Designing an antibody Fv against prefoldin subunit 2

The target is probable prefoldin subunit 2 from Schizosaccharomyces pombe. Its site is a mostly helical surface where hydrophobic side chains lie beside polar and charged ones.

Target sequence: MAEQPSRQQILQTQYNSYKSRLQQIAQKIVDLETDADEHKLVMDTLNSMDNNRRCFRMIHGVLVERTVGTVVPILKTTQEGIQTAMNGLLDQYKQLEAEFQKFQKDNKIQVVRQ

Starting Fv: VH: EVQLVQSGAEVKKPGASVKVSCKASGYIFLIFPIHWVRQAPGQGLEWIGYIRPVNSKKTYRRKFQGRVTMTADTSTSTVYMELSSLRSEDTAVYYCARKVGLSITESGLAYWGQGTLVTVSS VL: DVQVTQSPSSLSASVGDRVTITCRSSQSLLYSNNKNLLSWYLHKPGKAPQLLIYEGSTRASGVPDRFSGSGSGTDFTLTISSLQPEDFATYYCQQSYSTPWTFGQGTKVEIK

Co-folded model of the target and the binder:
């Protein structure tokens, strides 16, 4: 019969899995906030320009000529999408955190790191 | 309830360093940056910088570059701010603070530590 | 760096007065969602600052409705519709549009 993991080993594995999943969601939220900051900088630059001014977008490695007036609405939609994605990830984080707290309570886990 | 609890007052000599702690509770520590703000006697509020606990990414006001170091300990939900090469003009109350929320416009600092008085005197 | 300048630097007022404080930014603070990256704080000696208004006009949780923020872009106003005894304090505006974040020099509201 193969070696069976102890109850403590099972709980430790599940505990580590919760922490890793929470950190991964947290990192995705921060990455999206960074993306939002970068889009803000681009929007700030373009909003100071005439709508008919020529600009270029990189689409799948190809430069596509556009005007500021056609690019700004696209970037605004992208910005709104980033906010929506951040909110969804925040909800997932909160749900997973509640599951983690329940897991700790149900198994009487007290985290002491000294 | 969101709480930020800071370490106690410090008295230092010029040229020394100080390390102020800020222990967070009641919210998702990993995803909210912690900002540091100070107020010298008779002066206004001055932003120092922030740290993101999840990846320890930092931004400092230029005048503090090279003298300030911020660190985060995710196991204790604590952020530290260390200021080195202290001068008398660094005498101030130092605050840690957190934003209202995560969106770019929710950037008001809604939650504050109680403040830590750092006095630099010969 | 983005600078914000408050006016006046101080004022004297009585309980019940309407008080206005202005904040001018060196550049627009308006974000693409039509909200402004400007906040207002109340600060009393020995206490941490208290957030009153963020996004230019959004009242923070627990802040009485006598506090209101208005304006957009570069010009902002904090209004206290009927001053209360606990409102005698120093008020700061603060921009968060770009790092470094900067505060106004403050406006001290004193008892007349």
């Amino acid at each position: 019969m193969a070696e069976q993991p102890s109850r403590q080993q099972i709980l430790q594995t599940q505990y580590n899995s919760y922490k890793s999943r929470l950190q991964q969601i947290a990192q995705k939220i921060v990455d999206l906030e960074t993306d939002a900051d970068e889009h803000k900088l681009v929007m700030d630059t373009l909003n100071s320009m005439d709508n008919n001014r020529r600009c270029f977008r990189m689409i799948h490695g190809v430069l596509v000529e556009r005007t500021v007036g056609t690019v700004v609405p696209i970037l605004k939609t992208t910005q709104e999408g980033i906010q929506t994605a951040m909110n969804g990830l925040l909800d997932q984080y909160k749900q997973l955190e509640a599951e983690f707290q329940k897991f700790q309570k149900d198994n009487k886990i007290q985290v002491v790191r000294q | 309830e969101v709480q930020l609890v800071q370490s106690g007052a410090e008295v230092k000599k010029p040229g020394a360093s100080v390390k102020v702690s800020c222990k967070a509770s009641g919210y998702i520590f990993l995803i909210f940056p912690i900002h540091w703000v100070r107020q010298a006697p008779g002066q206004g509020l001055e932003w120092i910088g922030y740290i993101r606990p999840v990846n320890s990414k930092k931004t400092y006001r230029r005048k503090f570059q090279g003298r300030v170091t911020m660190t985060a300990d995710t196991s204790t939900s604590t952020v530290y701010m260390e200021l080195s090469s202290l001068r008398s003009e660094d005498t101030a109350v130092y605050y840690c603070a957190r934003k209202v929320g995560l969106s770019i416009t929710e950037s008001g600092l809604a939650y504050w530590g109680q403040g830590t008085l750092v006095t630099v005197s010969s | 760096d983005v600078q914000v300048t408050q006016s006046p630097s101080s004022l004297s007022a009585s309980v019940g007065d309407r008080v206005t404080i202005t904040c001018r930014s060196s550049q627009s603070l308006l974000y693409s969602n039509n909200k402004n990256l400007l906040s207002w704080y109340l600060h009393k000696p020995g206490k941490a600052p208290q957030l009153l208004i963020y996004e230019g006009s959004t009242r923070a949780s627990g802040v009485p409705d006598r506090f209101s923020g208005s304006g957009s872009g570069t010009d902002f106003t904090l209004t206290i519709s009927s001053l209360q005894p606990e409102d005698f304090a120093t008020y700061y505006c603060q921009q968060s549009y770009s790092t470094p974040w900067t505060f106004g020099q403050g406006t001290k509201v004193e008892i007349k």

All structures and binding effects here are computed rather than measured, so they may be mistaken. Binder residues are marked HC (heavy chain) or LC (light chain) and numbered sequentially along each chain; unmarked residues are the target's. The parent is the best design so far, and it stays in place unless a mutant improves on it.

1. Problem: LC Tyr31 rests against Lys40 and Gln79 and hydrogen-bonds to the latter. What does LC Y31H do? Solution: The modelled interface deteriorates slightly. Histidine keeps Lys40 but loses Gln79, perhaps for lack of reach, and the salt bridge from HC Lys99 to Glu33 also disappears.

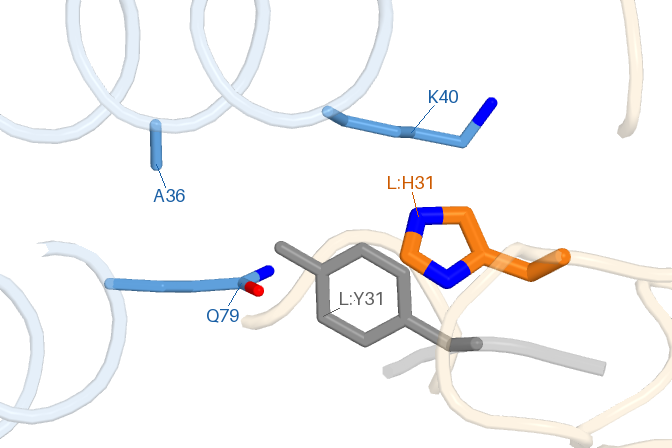
LC Y31H, with the old side chain in gray, the new one in orange, and target Ala36, Lys40 and Gln79 in blue. The close-ups each come from a single predicted structure, whose polar contacts are dashed; only those that persist from model to model count as bonds in the text.

2. Problem: Neither HC Glu106 nor LC Trp101 consistently touches the target. How does HC E106F/LC W101L fare? Solution: It is a slightly poorer predicted binder. Neither replacement makes a lasting contact, so the effect is probably indirect: HC Leu102 gains contacts, while HC Leu30 loses Ala26 and HC Val54 loses Gln27.

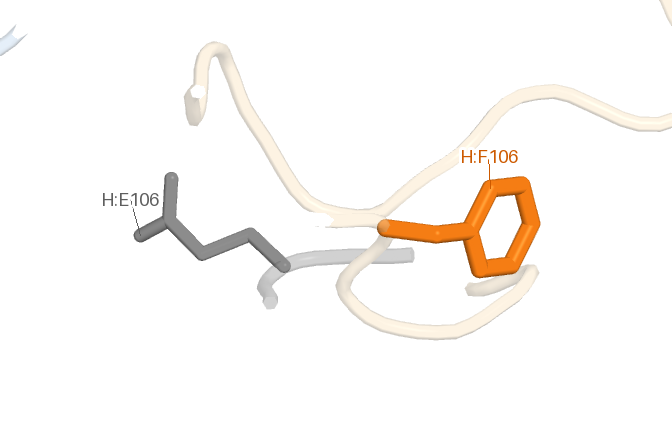
HC E106F, with the parent overlaid on the new pose and no target residue close enough to draw.

3. Problem: HC Lys99 forms a salt bridge with Glu33, and LC Tyr31 meets Lys40 and Gln79. What follows from HC K99Y/LC Y31Q? Solution: The pair is predicted to destabilize the complex greatly, and the Fv cannot be placed reliably. Losing the charge, the light-chain ring or both may be responsible.

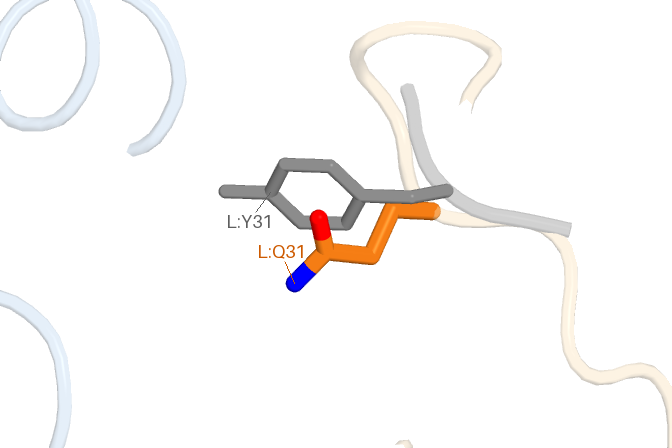
LC Y31Q, with the parent overlaid on the new pose and no target residue in drawing range.

4. Problem: HC Leu30 lies against Gln23 and Ala26, while HC Leu102 grazes Ile29, Glu33, Met86 and Leu90. What happens with HC L30V/L102A? Solution: The change is computed to be highly unfavorable, leaving the binding mode uncertain. Both mutations trim hydrophobic surface, a plausible cause, but their effects cannot be separated.

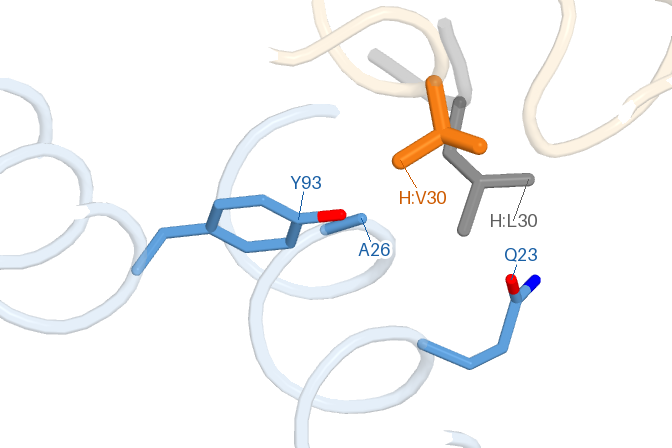
HC L30V with target Gln23, Ala26 and Tyr93.

5. Problem: HC Ile104 contacts Ala36 and Lys40. What is the effect of HC I104K? Solution: The modelled interface improves greatly, and this mutant becomes the parent. The Fv shifts, and HC Lys104 makes a backbone hydrogen bond to Asp37. HC Leu30 gains Tyr93 and HC Val54 gains a backbone hydrogen bond to Gln23, although HC Arg52 and HC Lys99 lose their salt bridges to Glu33. A positive side chain probably suits this acidic stretch of helix better than isoleucine does.

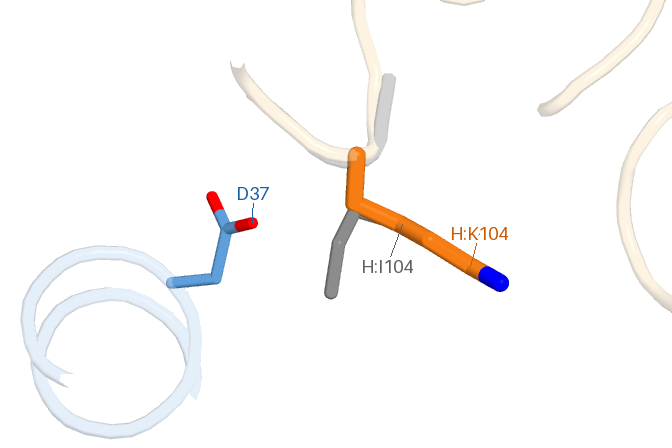
HC I104K with target Asp37, the parent overlaid on the new pose.

6. Problem: HC Ser103 has a backbone hydrogen bond to Glu33. What does HC S103G bring? Solution: This is a far poorer predicted binder. Glycine only brushes Glu33 and Asp37, and the neighboring bond from HC Lys104 to Asp37 is lost too. The added flexibility may loosen the loop, which would explain how a side-chain mutation breaks backbone bonds.

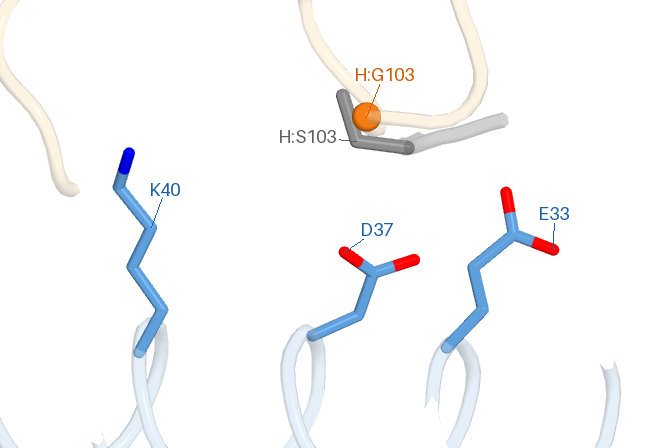
HC S103G with target Glu33, Asp37 and Lys40.

7. Problem: HC Leu30 touches Ala26 and Tyr93; HC Val54 touches Ala26 and Gln27 and has a backbone bond to Gln23. How does HC L30Q/V54L compare? Solution: The modelled interface deteriorates, and the pose changes. HC Gln30 trades the leucine's packing for a hydrogen bond to Gln23, while HC Leu54 keeps its packing but lacks the backbone bond. The new polar contact apparently does not repay these losses.

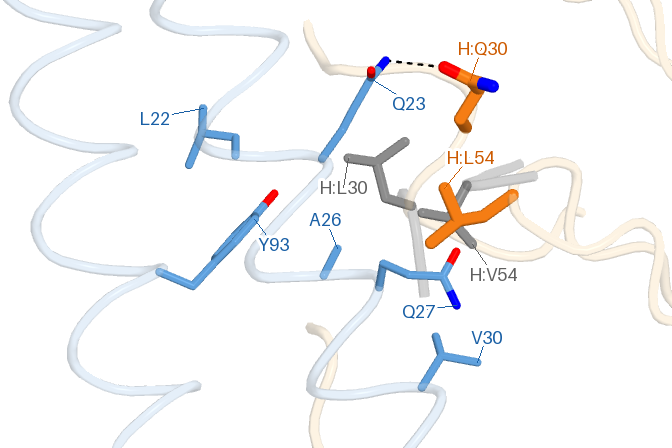
HC L30Q/V54L with target Leu22, Gln23, Ala26, Gln27, Val30 and Tyr93.

8. Problem: HC Lys104 bonds to Asp37, and LC Asn33 sits against Asp44. What comes of HC K104R/LC N33S? Solution: The pair is computed to be slightly favorable and is carried forward. Arginine keeps the charge and the backbone bond, serine only skims Asp44, and HC Val54 adds packing with Gln23. Neither mutation can be credited alone.

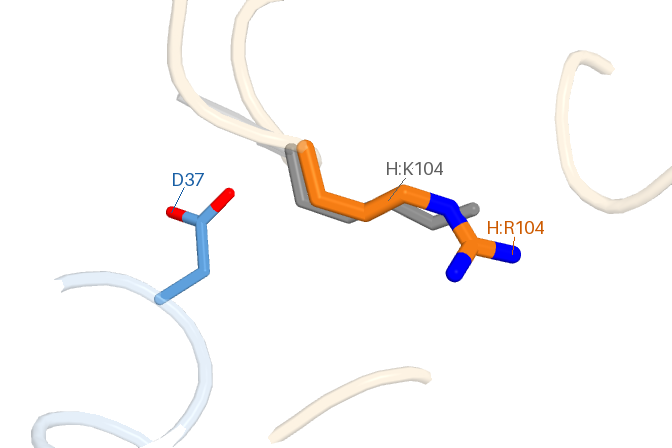
HC K104R with target Asp37.

9. Problem: HC Leu30 contacts Ala26 and Tyr93, and HC Leu102 now lies against Glu33. What does HC L30H/L102T do? Solution: It is predicted to destabilize the complex severely, and no dependable pose emerges. More polar side chains may be unable to replace the packing of one or both leucines.

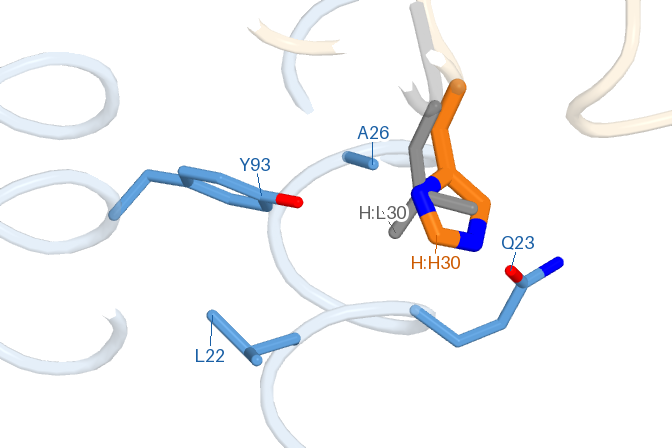
HC L30H with target Leu22, Gln23, Ala26 and Tyr93.

10. Problem: HC Val100 and LC Trp101 have no persistent target contact. What about HC V100R/LC W101L? Solution: Predicted binding is essentially unchanged, and the parent stays. The new residues also stay clear of the target, which may explain the tolerance. Elsewhere, hydrogen bonds form to Gln27 and Arg113 as the bond to Gln23 is lost.

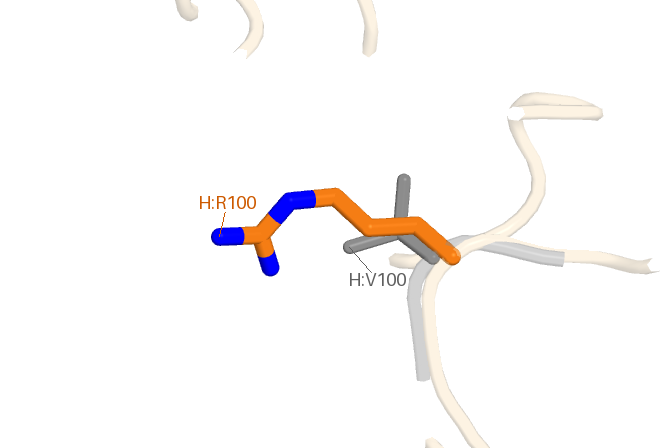
HC V100R, with no target residue near enough to show.

11. Problem: HC Arg52 leans on Val30, while HC Ser56 has no regular partner on the target. How does HC R52Q/S56D fare? Solution: The pair is computed to be neutral and is not kept. Glutamine hardly reaches Val30, and aspartate finds no steady partner. HC Val54 picks up Val30, possibly compensating.

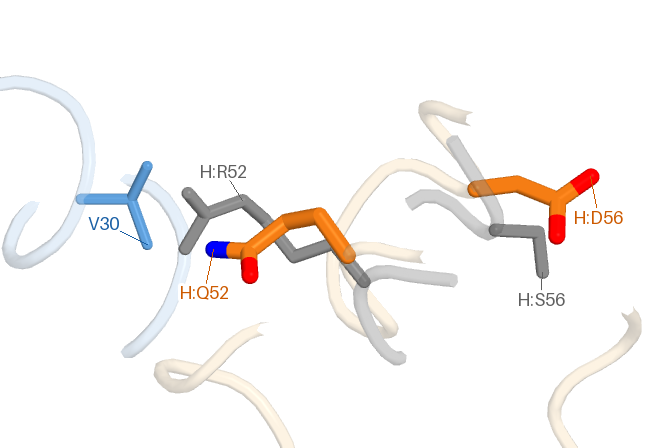
HC R52Q/S56D with target Val30.

12. Problem: HC Ile31 nestles among Ala26, Ile29 and Val30, and HC Leu102 meets Glu33. What results from HC I31F/L102Y? Solution: The modelled interface deteriorates sharply, with no trustworthy placement of the Fv. An aromatic ring may be too bulky at either or both positions.

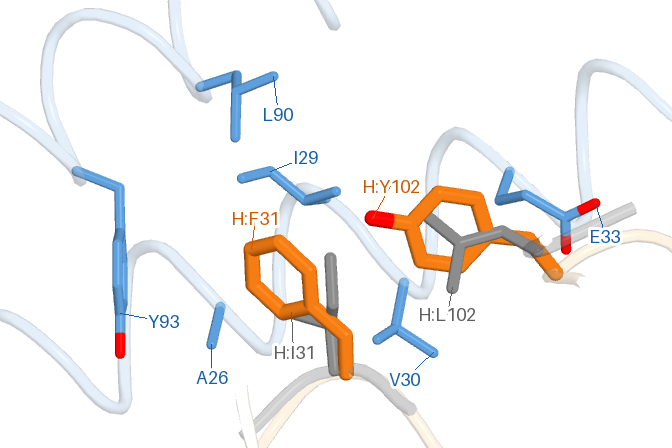
HC I31F/L102Y with target Ala26, Ile29, Val30, Glu33, Leu90 and Tyr93.

13. Problem: HC Thr105 makes no sustained contact with the target. What does HC T105S change? Solution: Predicted binding stays about level, so the parent is retained. Serine just grazes Lys40, and extra hydrogen bonds elsewhere bring no clear benefit. The threonine methyl group seems to matter little.

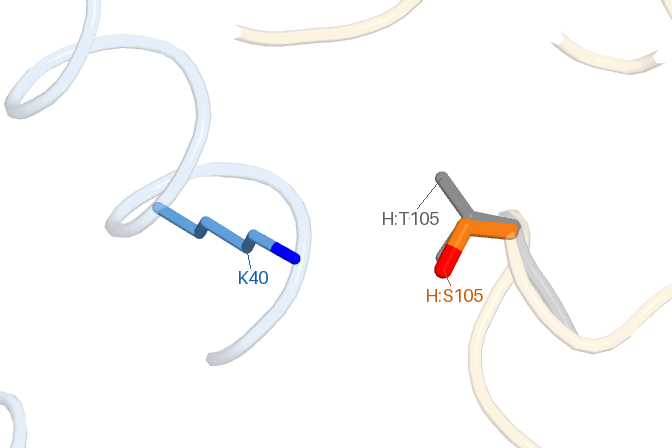
HC T105S with target Lys40.

14. Problem: HC Arg52 contacts Val30, and HC Arg104 has the backbone bond to Asp37. What happens with HC R52Q/R104K? Solution: This mutant is a slightly better predicted binder and becomes the parent. Glutamine only brushes Val30, lysine keeps the bond and also presses against Asp37, and LC Tyr31 gains Leu41. The added packing may help, though neither mutation is tested alone.

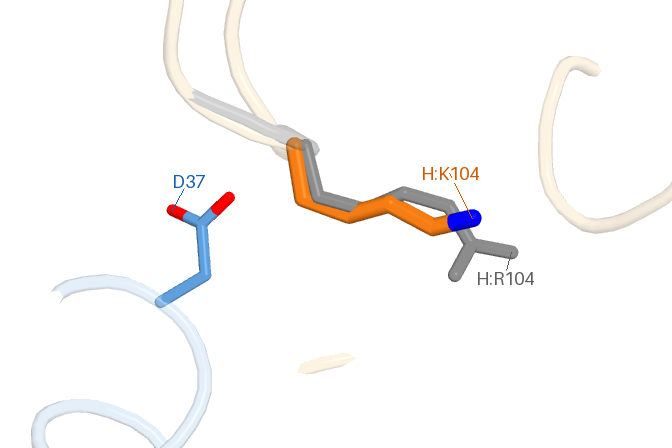
HC R104K with target Asp37.

15. Problem: HC Val54 bonds to Gln23 and touches Ala26 and Gln27, while LC Tyr31 rests on Leu41. How does HC V54H/LC Y31A compare? Solution: It is computed to be strongly unfavorable. In a different pose, histidine meets Val30 and hydrogen-bonds to Glu33, while alanine has no stable contact. Either original residue may have helped hold the Fv in position.

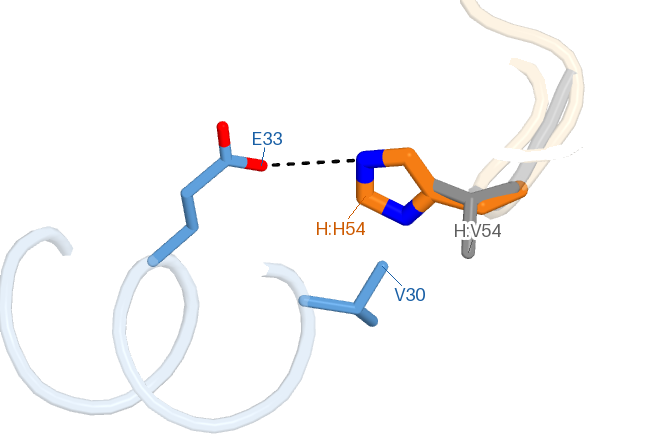
HC V54H with target Val30 and Glu33, the parent overlaid on the new pose.

16. Problem: HC Leu30 lies against Ala26 and Tyr93. What is the effect of HC L30N? Solution: The mutation is predicted to destabilize the complex greatly. Asparagine hydrogen-bonds to Tyr93 but gives up the packing, and LC Tyr31 loses Leu41. Because asparagine is shaped roughly like leucine, the result suggests that this spot needs nonpolar surface.

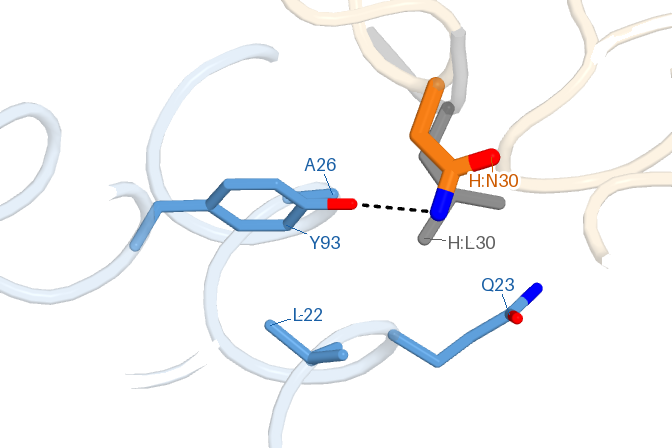
HC L30N with target Leu22, Gln23, Ala26 and Tyr93.

The best design is mutant 14, which differs from the start by HC R52Q/I104K and LC N33S. It is a far better predicted binder than the starting Fv, with a confidently modelled interface, and the large step comes from HC I104K.

Final Fv: VH: EVQLVQSGAEVKKPGASVKVSCKASGYIFLIFPIHWVRQAPGQGLEWIGYIQPVNSKKTYRRKFQGRVTMTADTSTSTVYMELSSLRSEDTAVYYCARKVGLSKTESGLAYWGQGTLVTVSS VL: DVQVTQSPSSLSASVGDRVTITCRSSQSLLYSSNKNLLSWYLHKPGKAPQLLIYEGSTRASGVPDRFSGSGSGTDFTLTISSLQPEDFATYYCQQSYSTPWTFGQGTKVEIK

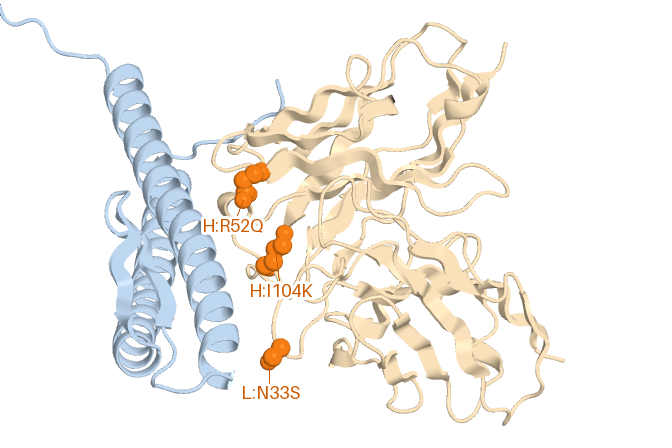
The final complex, with the target in pale blue, the binder in pale orange, and the side chains changed by HC R52Q/I104K and LC N33S as orange spheres.

What does this target want from a binder? The predictions favor aliphatic side chains, namely HC Ile28, HC Leu30, HC Ile31 and HC Val54, over the patch formed by Ala26, Ile29, Val30 and Tyr93. Along acidic Glu33 and Asp37, they favor packing by HC Leu102 and backbone hydrogen bonds at HC Ser103 and HC position 104, where lysine or arginine serves. LC Tyr31 covers Leu41. In the framework, HC Thr74 and HC Ser75 bond to Lys19 and HC Tyr80 meets Arg113, though these residues, like HC Ile28, are never varied.

The clearest things to avoid are asparagine at HC position 30 and glycine at HC position 103. Paired mutations also caution, less directly, against other short or polar residues at HC position 30, extra bulk at HC positions 31 and 54, and replacing HC Leu102. Every mutant lacking LC Tyr31 is a poorer predicted binder. In these models, preserving the hydrophobic fit and the loop's backbone bonds appears to matter more than adding polar contacts or keeping salt bridges to Glu33.